Client: Which surface does my antibody Fv cover? Its target is the dihydrolipoamide acetyltransferase component of pyruvate dehydrogenase from Nostocales, possibly just one domain.

Target: MSRPFKIEIAESEEELKKRLQTANLGNQKEKLIMLWWIKSGQVKEQQEIGKRLAKDTSTVTRWLQKYRTGGLHELLEMKKALLCKTQNS

Starting design: VH: QVQLVQSGAEVKKPGASVKVSCKASGFDPLALEDHWVRQAPGQRLEWMGWILLLNGNTIYDAKFQGRVTITRDTSASTAYMELSSLRSEDTAVYYCARESLDTSSMDVWGQGTLVTVSS VL: DIVMTQSPDSLAVSLGERATINCKSSQSFSRRINGRNLFAWYQQKPGQPPKLLIYWASTRASGVPDRFSGSGSGTDFTLTISSLQAEDVAVYYCKQQVGGVTFGGGTKVEIK

Predicted structure:
Amino acid sequence: MSRPFKIEIAESEEELKKRLQTANLGNQKEKLIMLWWIKSGQVKEQQEIGKRLAKDTSTVTRWLQKYRTGGLHELLEMKKALLCKTQNS
Amino acid sequence: QVQLVQSGAEVKKPGASVKVSCKASGFDPLALEDHWVRQAPGQRLEWMGWILLLNGNTIYDAKFQGRVTITRDTSASTAYMELSSLRSEDTAVYYCARESLDTSSMDVWGQGTLVTVSS
Amino acid sequence: DIVMTQSPDSLAVSLGERATINCKSSQSFSRRINGRNLFAWYQQKPGQPPKLLIYWASTRASGVPDRFSGSGSGTDFTLTISSLQAEDVAVYYCKQQVGGVTFGGGTKVEIK
């Protein structure tokens, strides 16, 4: 008995496409593709995402938890750009 | 614009294997998956499986699990589908088809490869 | 496993008349978690590969004439050709790809 998803993808399809076109890191692309499959309705459960990406279901669960709590920033592990010079504060 | 060009027709005996190639020309950063679909004479389209272009992982339909192998050579922009332990009912036209994010559907198809299995 | 049932198996329509093709899925696509009907129609002429006609249930693919329209939700989907032309003689297949990929059995459209 599979469990349906209870997650809303906040980003538009256009935003996800743009990010997929510009993502340079393979694991960021995997996470974006996961969100795309959920947004487009292609997948019904986390186990299916794991099969498609060759990832353990626990990994997918952890990714979805990060997304739920911190959005794309947390999921993609984005970091602020390093400033070229020190801020005076 | 992407085009898919497949290898030529093949005639095989029962019990043999066949390997069909599908070469992509052009580049599409929104291309996501390559699918393989077959069609026996006068029959419906039958999905066999796909390969994820990002990492090469494959998913096969249960009907073909254990007999089909989809691979790729990224340096040659070519995917391959190999079907083993051929039977007469495997006689079909085999298609590769590419899915993109723009349509979430198979919007580019190869020309098809006829595989005939006869004793 | 999802089963896609097309009706009719074949359809003869006079030039300029409406052709209607139905496709019924064994499972509903009406869940609104993501709000998208991932359902497509393909046209296949003899000796040619299938050609994408409609995606997301109702969006026409590039270059497809506006006489083709798709509709439906849940389990019931319809392809309509509002004014049949000679070049529309083909076999039409529905397809879904939730969980996996499944094609319908096809509907042959002919000129009466």

Consultant: It covers a largely helical face, where the target's hydrophobic L20, I33, W36 and W37 lie among charged residues such as E13, K17, K51 and R52, with a loop around Q42 alongside. Numbering is sequential along each chain; antibody residues carry VH or VL, and unmarked ones are the target's. Every structure and binding change here is a computed prediction rather than an observation.

Client: Would ordering VH E99L give me a better binder than I have now?

Consultant: Yes, a better one is predicted, so it carries forward. The CDR-H3 glutamate only grazes Q42, and leucine finds no steady partner, though VL N34 gains a hydrogen bond to the I9 backbone. Perhaps the benefit comes from removing a poorly paired charge at the interface.

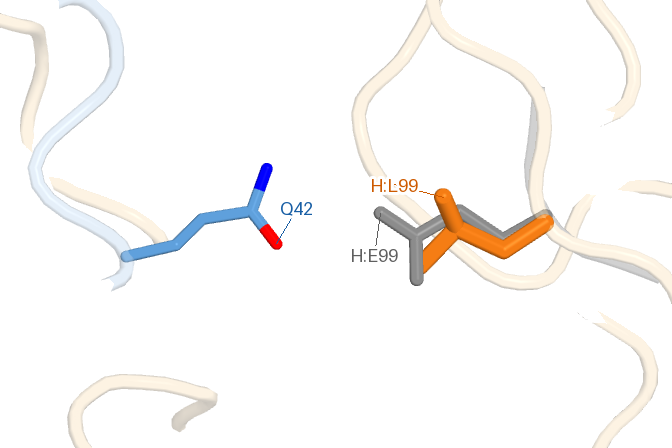
VH E99L near the target's Q42, with the old side chain gray, the new one orange and target residues blue. Only one of the repeated predictions is pictured each time, with dashes for its possible hydrogen bonds; only those that persist from model to model count as bonds in the text.

Client: How does adding VL F29L compare with the best design so far?

Consultant: It outperforms it in the model and stays in. Neither side chain at this CDR-L1 position holds steadily to the target, so the effect seems indirect, perhaps a resettling of the loop. VL R31 now lies against G41 and K44, and VL I33 against I38, while VL N34 and VL G35 lose hydrogen bonds to the backbone of I7, I9 and K39.

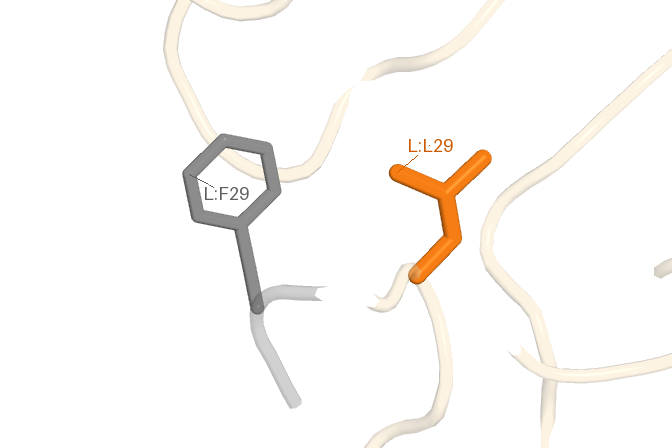
VL F29L, with the old binder laid onto the new pose and no target residue close enough to draw.

Client: Would you keep VH I59D or drop it?

Consultant: Drop it; predicted binding suffers. Isoleucine in CDR-H2 rests against K51 and R52, whereas aspartate makes only a salt bridge with K51. Lysine and arginine have long hydrocarbon stems, and covering them is probably worth more here than an ion pair competing with water.

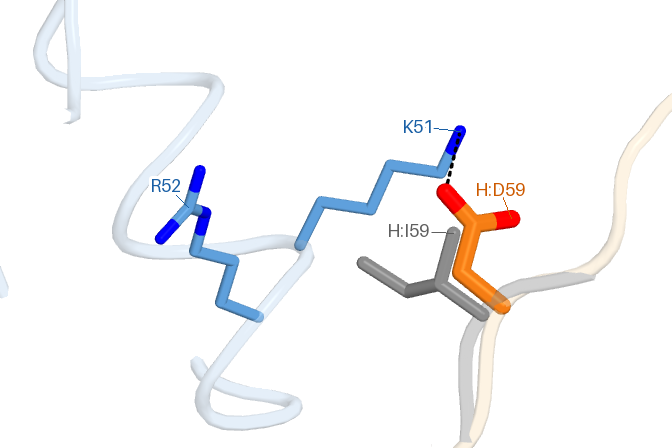
VH I59D beside the target's K51 and R52.

Client: Is VH L101F a gain or a loss for binding?

Consultant: A predicted gain, and it joins the best design so far. Leucine in CDR-H3 touches K17 and W36; phenylalanine keeps those and reaches E13, L16 and L20. The broad ring likely fills this patch between helices more completely. Elsewhere, VH L52 picks up L53, while VH L54 lets go of I33 and VH I59 of K51.

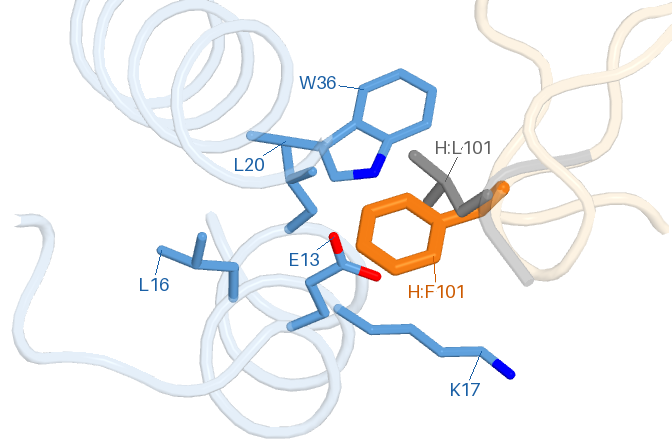
VH L101F among the target's E13, L16, K17, L20 and W36.

Client: Would VL I33L give me a better binder?

Consultant: No, an equivalent one is expected, so isoleucine stays. Either isomer leans on I38 from CDR-L1, which suggests the branching matters little. VL R31 loses its hydrogen bond to the V43 backbone at no evident cost.

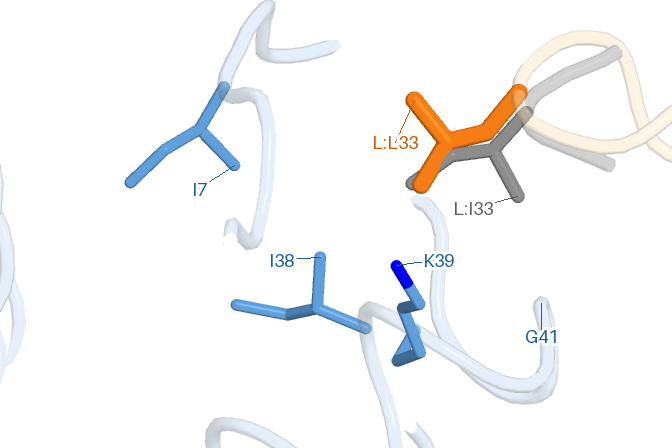
VL I33L near the target's I7, I38, K39 and G41.

Client: How does VL I33R compare in affinity?

Consultant: Its computed affinity closely matches the best design so far, so I leave it out. Arginine retains the I38 contact, adds K39 and hydrogen bonds to the backbone of I7 and I38, while VL R31 again loses its V43 bond. The new bonds may only repay the cost of taking arginine out of water.

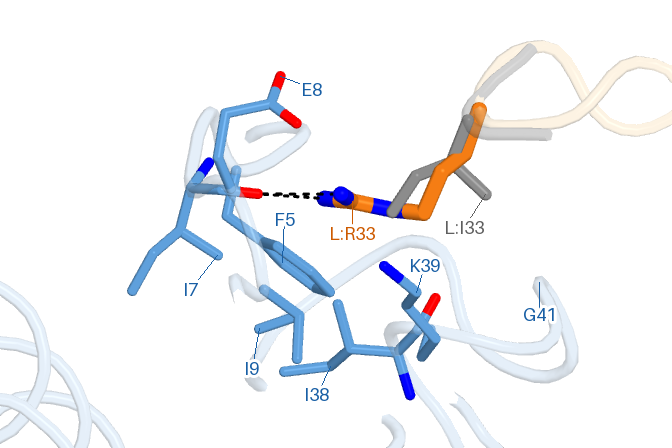
VL I33R near the target's I7, I38, K39 and neighboring residues.

Client: Should I keep or drop VH L52R?

Consultant: Drop it; predicted binding suffers badly. Leucine in CDR-H2 nestles against W37 and L53. With arginine, the complex cannot be placed reliably, so I have no new contacts to describe. A long, charged side chain plausibly fits poorly on a hydrophobic spot close to the positive K51 and R52.

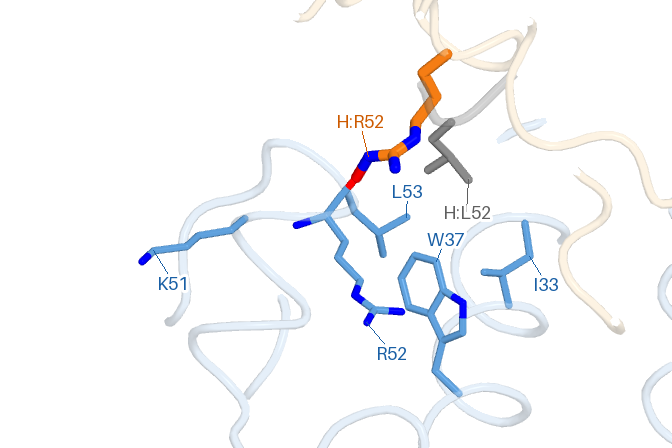
VH L52R with the target's I33, W37, K51, R52 and L53.

Client: Is the reversal, VH L99E, a gain or a loss?

Consultant: A loss in the model, so leucine remains. In the best design so far it lies against W36, while glutamate merely brushes Q42. VH N55 gains a hydrogen bond to E30, but VH L32 comes off I33, VH W50 off W37 and VH L52 off L53. This agrees with the first step and suggests the charge unsettles the surrounding hydrophobic contacts.

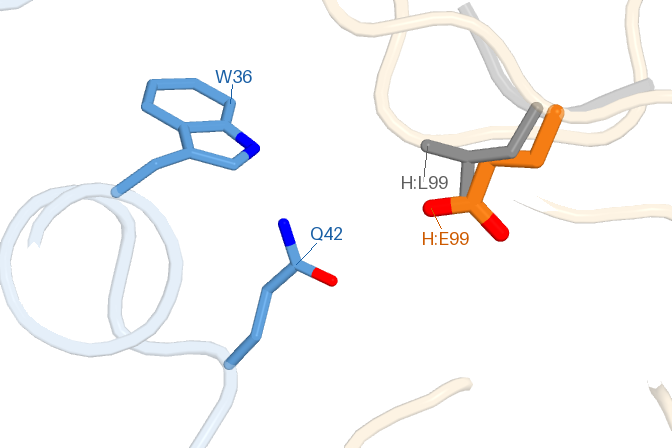
VH L99E near the target's W36 and Q42.

Client: Would ordering VH L54V get me a better binder?

Consultant: No, the prediction is an equivalent binder, and I pass on it. Leucine in CDR-H2 meets K29 and E30; valine also meets G26 and I33. VH N55 bonds to E30 and VH I59 regains K51, yet these extra contacts bring no clear advantage.

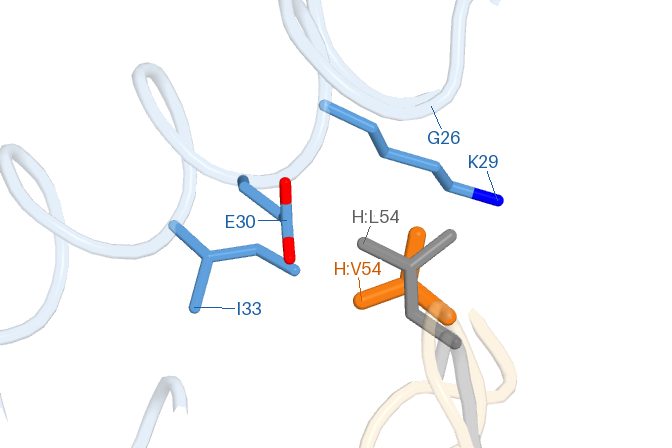
VH L54V beside the target's G26, K29, E30 and I33.

Client: How does VH L54H measure up?

Consultant: It is modelled as a close match, so leucine stays. Histidine keeps K29 and E30, and both touches G26 and hydrogen bonds to its backbone. With aliphatic and polar side chains faring alike, this looks like a forgiving edge position.

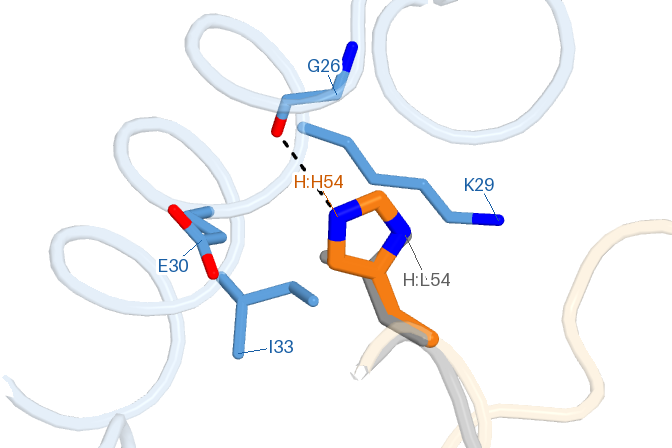
VH L54H beside the target's G26, K29, E30 and I33.

Client: Would you keep VL L38Q?

Consultant: Either way; predicted binding doesn't shift, so I retain leucine. This CDR-L1 change trades contact with Q42 for hydrogen bonds to the backbone of S40 and G41, apparently an even exchange.

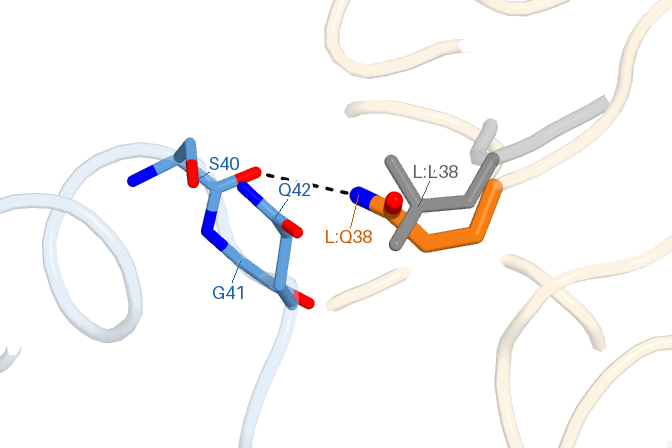
VL L38Q beside the target's S40, G41 and Q42.

Client: Is VH L30I a gain or a loss?

Consultant: Seemingly neither; it is a computed wash and isn't carried forward. Both side chains cover K17, L20 and Q21 from CDR-H1, as their similar size and chemistry would suggest. VH N55 gains its E30 bond while VL R31 loses its V43 bond.

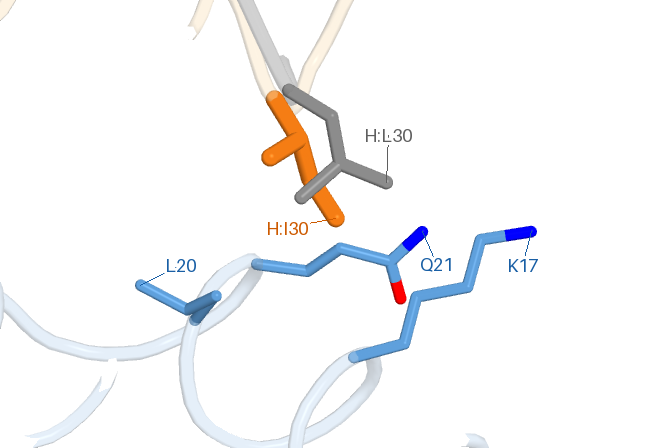
VH L30I beside the target's K17, L20 and Q21.

Client: Would VH N57W make a better binder?

Consultant: No, a worse one is predicted, so asparagine stays. Its compact amide in CDR-H2 hydrogen bonds to the backbone of both K51 and R52. Tryptophan keeps the K51 bond and a contact with A54, but gives up the R52 bond. VH L52 also loses L53, and VL R31 its V43 bond. The bulky ring is probably a poorer match for this stretch of backbone.

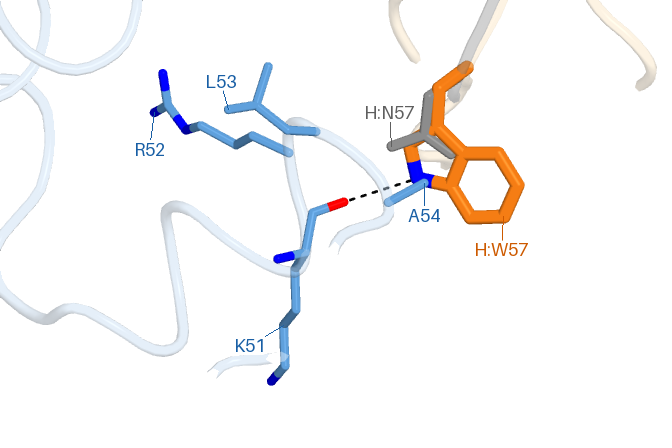
VH N57W beside the target's K51, R52, L53 and A54.

Client: How does VH L32I compare with the best design so far?

Consultant: The two are level in expected affinity, so I keep leucine. Isoleucine preserves the CDR-H1 contacts with I33 and W36 and adds L20, while VH I59 regains K51. Either isomer seems to serve this hydrophobic patch.

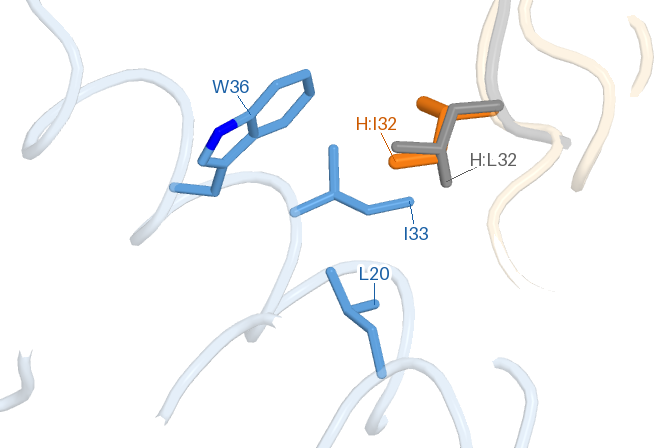
VH L32I among the target's L20, I33 and W36.

Client: Would you keep or drop VH F101Y?

Consultant: Either way; modelled binding holds steady, and phenylalanine remains. Tyrosine still covers E13, K17, L20 and W36, loses L16, and hydrogen bonds to the backbone of E13 and K17. The shared ring probably does the work, with the hydroxyl only paying for its own burial.

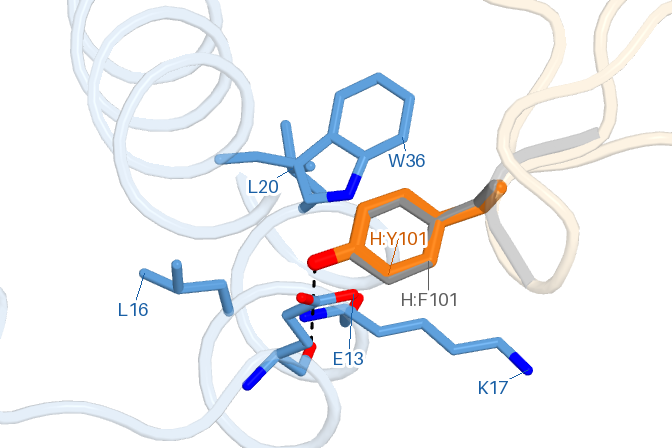
VH F101Y among the target's E13, L16, K17, L20 and W36.

Client: Do you see VH P29V as a gain or a loss?

Consultant: A wash by prediction, so proline stays. Valine turns a glancing CDR-H1 contact with Q21 into a firmer one, and VH N55 bonds to E30, but VH L52 slips off L53. These small shifts may cancel.

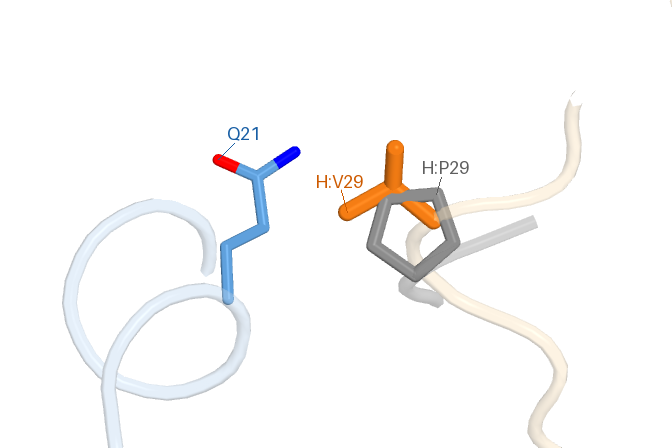
VH P29V near the target's Q21.

Client: Would ordering VH E33Y improve on what I have?

Consultant: No, it is expected to bind worse, so glutamate stays. Both hydrogen bond to W37 from CDR-H1, and tyrosine also presses against it. However, VH W50 and VH L52 both lose W37, and VH L52 loses L53, with only the VH N55 bond to E30 gained elsewhere. The ring seems to displace neighbors that already cover W37 well.

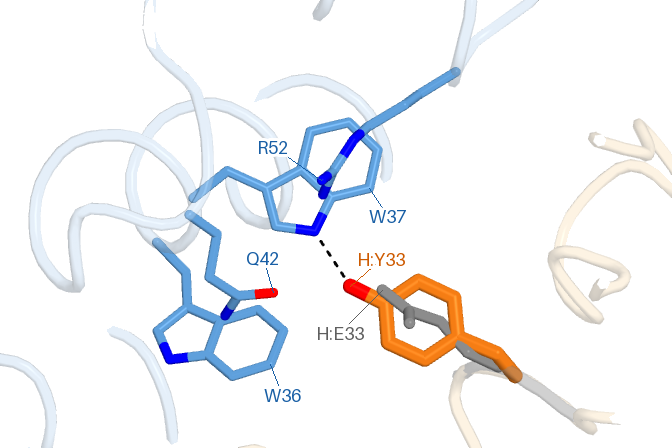
VH E33Y near the target's W36, W37, Q42 and R52.

Client: How does VL Q97L compare in affinity?

Consultant: It is predicted to match the best design so far, and I leave it out. Glutamine and leucine alike only skim Q42 from CDR-L3, likely too lightly for their chemistry to matter.

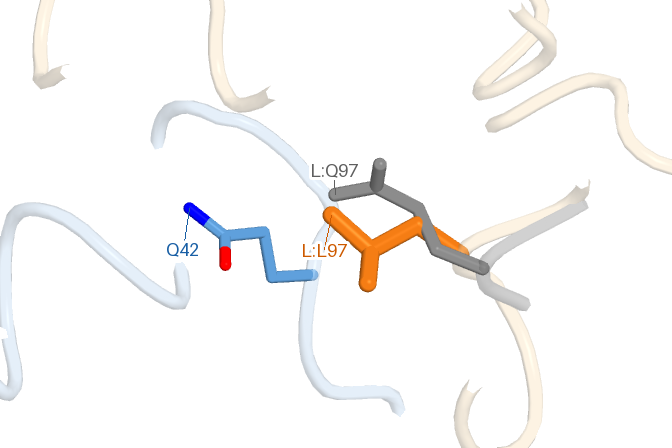
VL Q97L near the target's Q42.

Client: Which design is best overall?

Consultant: The one combining VH E99L, VL F29L and VH L101F. It is predicted to bind far better than the start, with a confidently modelled interface.

Final design: VH: QVQLVQSGAEVKKPGASVKVSCKASGFDPLALEDHWVRQAPGQRLEWMGWILLLNGNTIYDAKFQGRVTITRDTSASTAYMELSSLRSEDTAVYYCARLSFDTSSMDVWGQGTLVTVSS VL: DIVMTQSPDSLAVSLGERATINCKSSQSLSRRINGRNLFAWYQQKPGQPPKLLIYWASTRASGVPDRFSGSGSGTDFTLTISSLQAEDVAVYYCKQQVGGVTFGGGTKVEIK

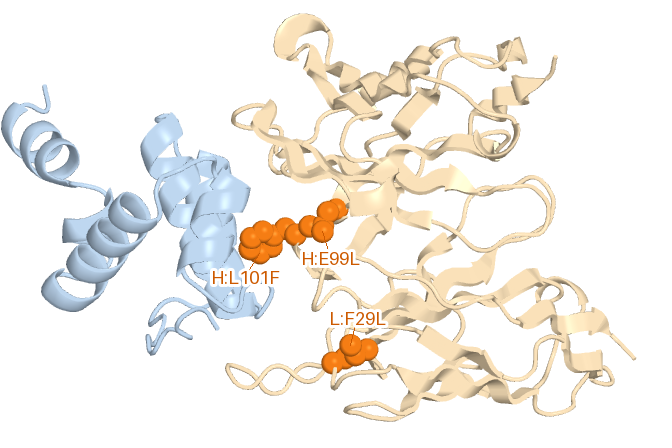
The whole final complex, with the target pale blue, the binder pale orange and side chains that differ from the start as orange spheres.

Client: What does this target want from a binder?

Consultant: The predictions favor hydrophobic cover over its helices: phenylalanine or tyrosine at VH 101 against L20 and W36, leucine at VH 99 by W36, and leucine at VH 52 on W37 and L53. Leucine or isoleucine serves at VH 30 and VH 32, and isoleucine suits VH 59 against R52. Leucine is preferred over phenylalanine at VL 29, apparently indirectly.

Among polar contacts, they favor VH N57 on the K51 and R52 backbone and VH E33 bonded to W37. Salt bridges from VH D102 to K17 and VL R36 to E13 appear in both the starting and final designs, though no step tests them. VH 29, VH 54, VL 33, VL 38 and VL 97 tolerate the alternatives tried.

The predictions argue against arginine at VH 52 above all, against acids at VH 59 and VH 99, and against bulky rings at VH 33 and VH 57. A new hydrogen bond or salt bridge is no assurance of better predicted binding, especially when it costs hydrophobic contact.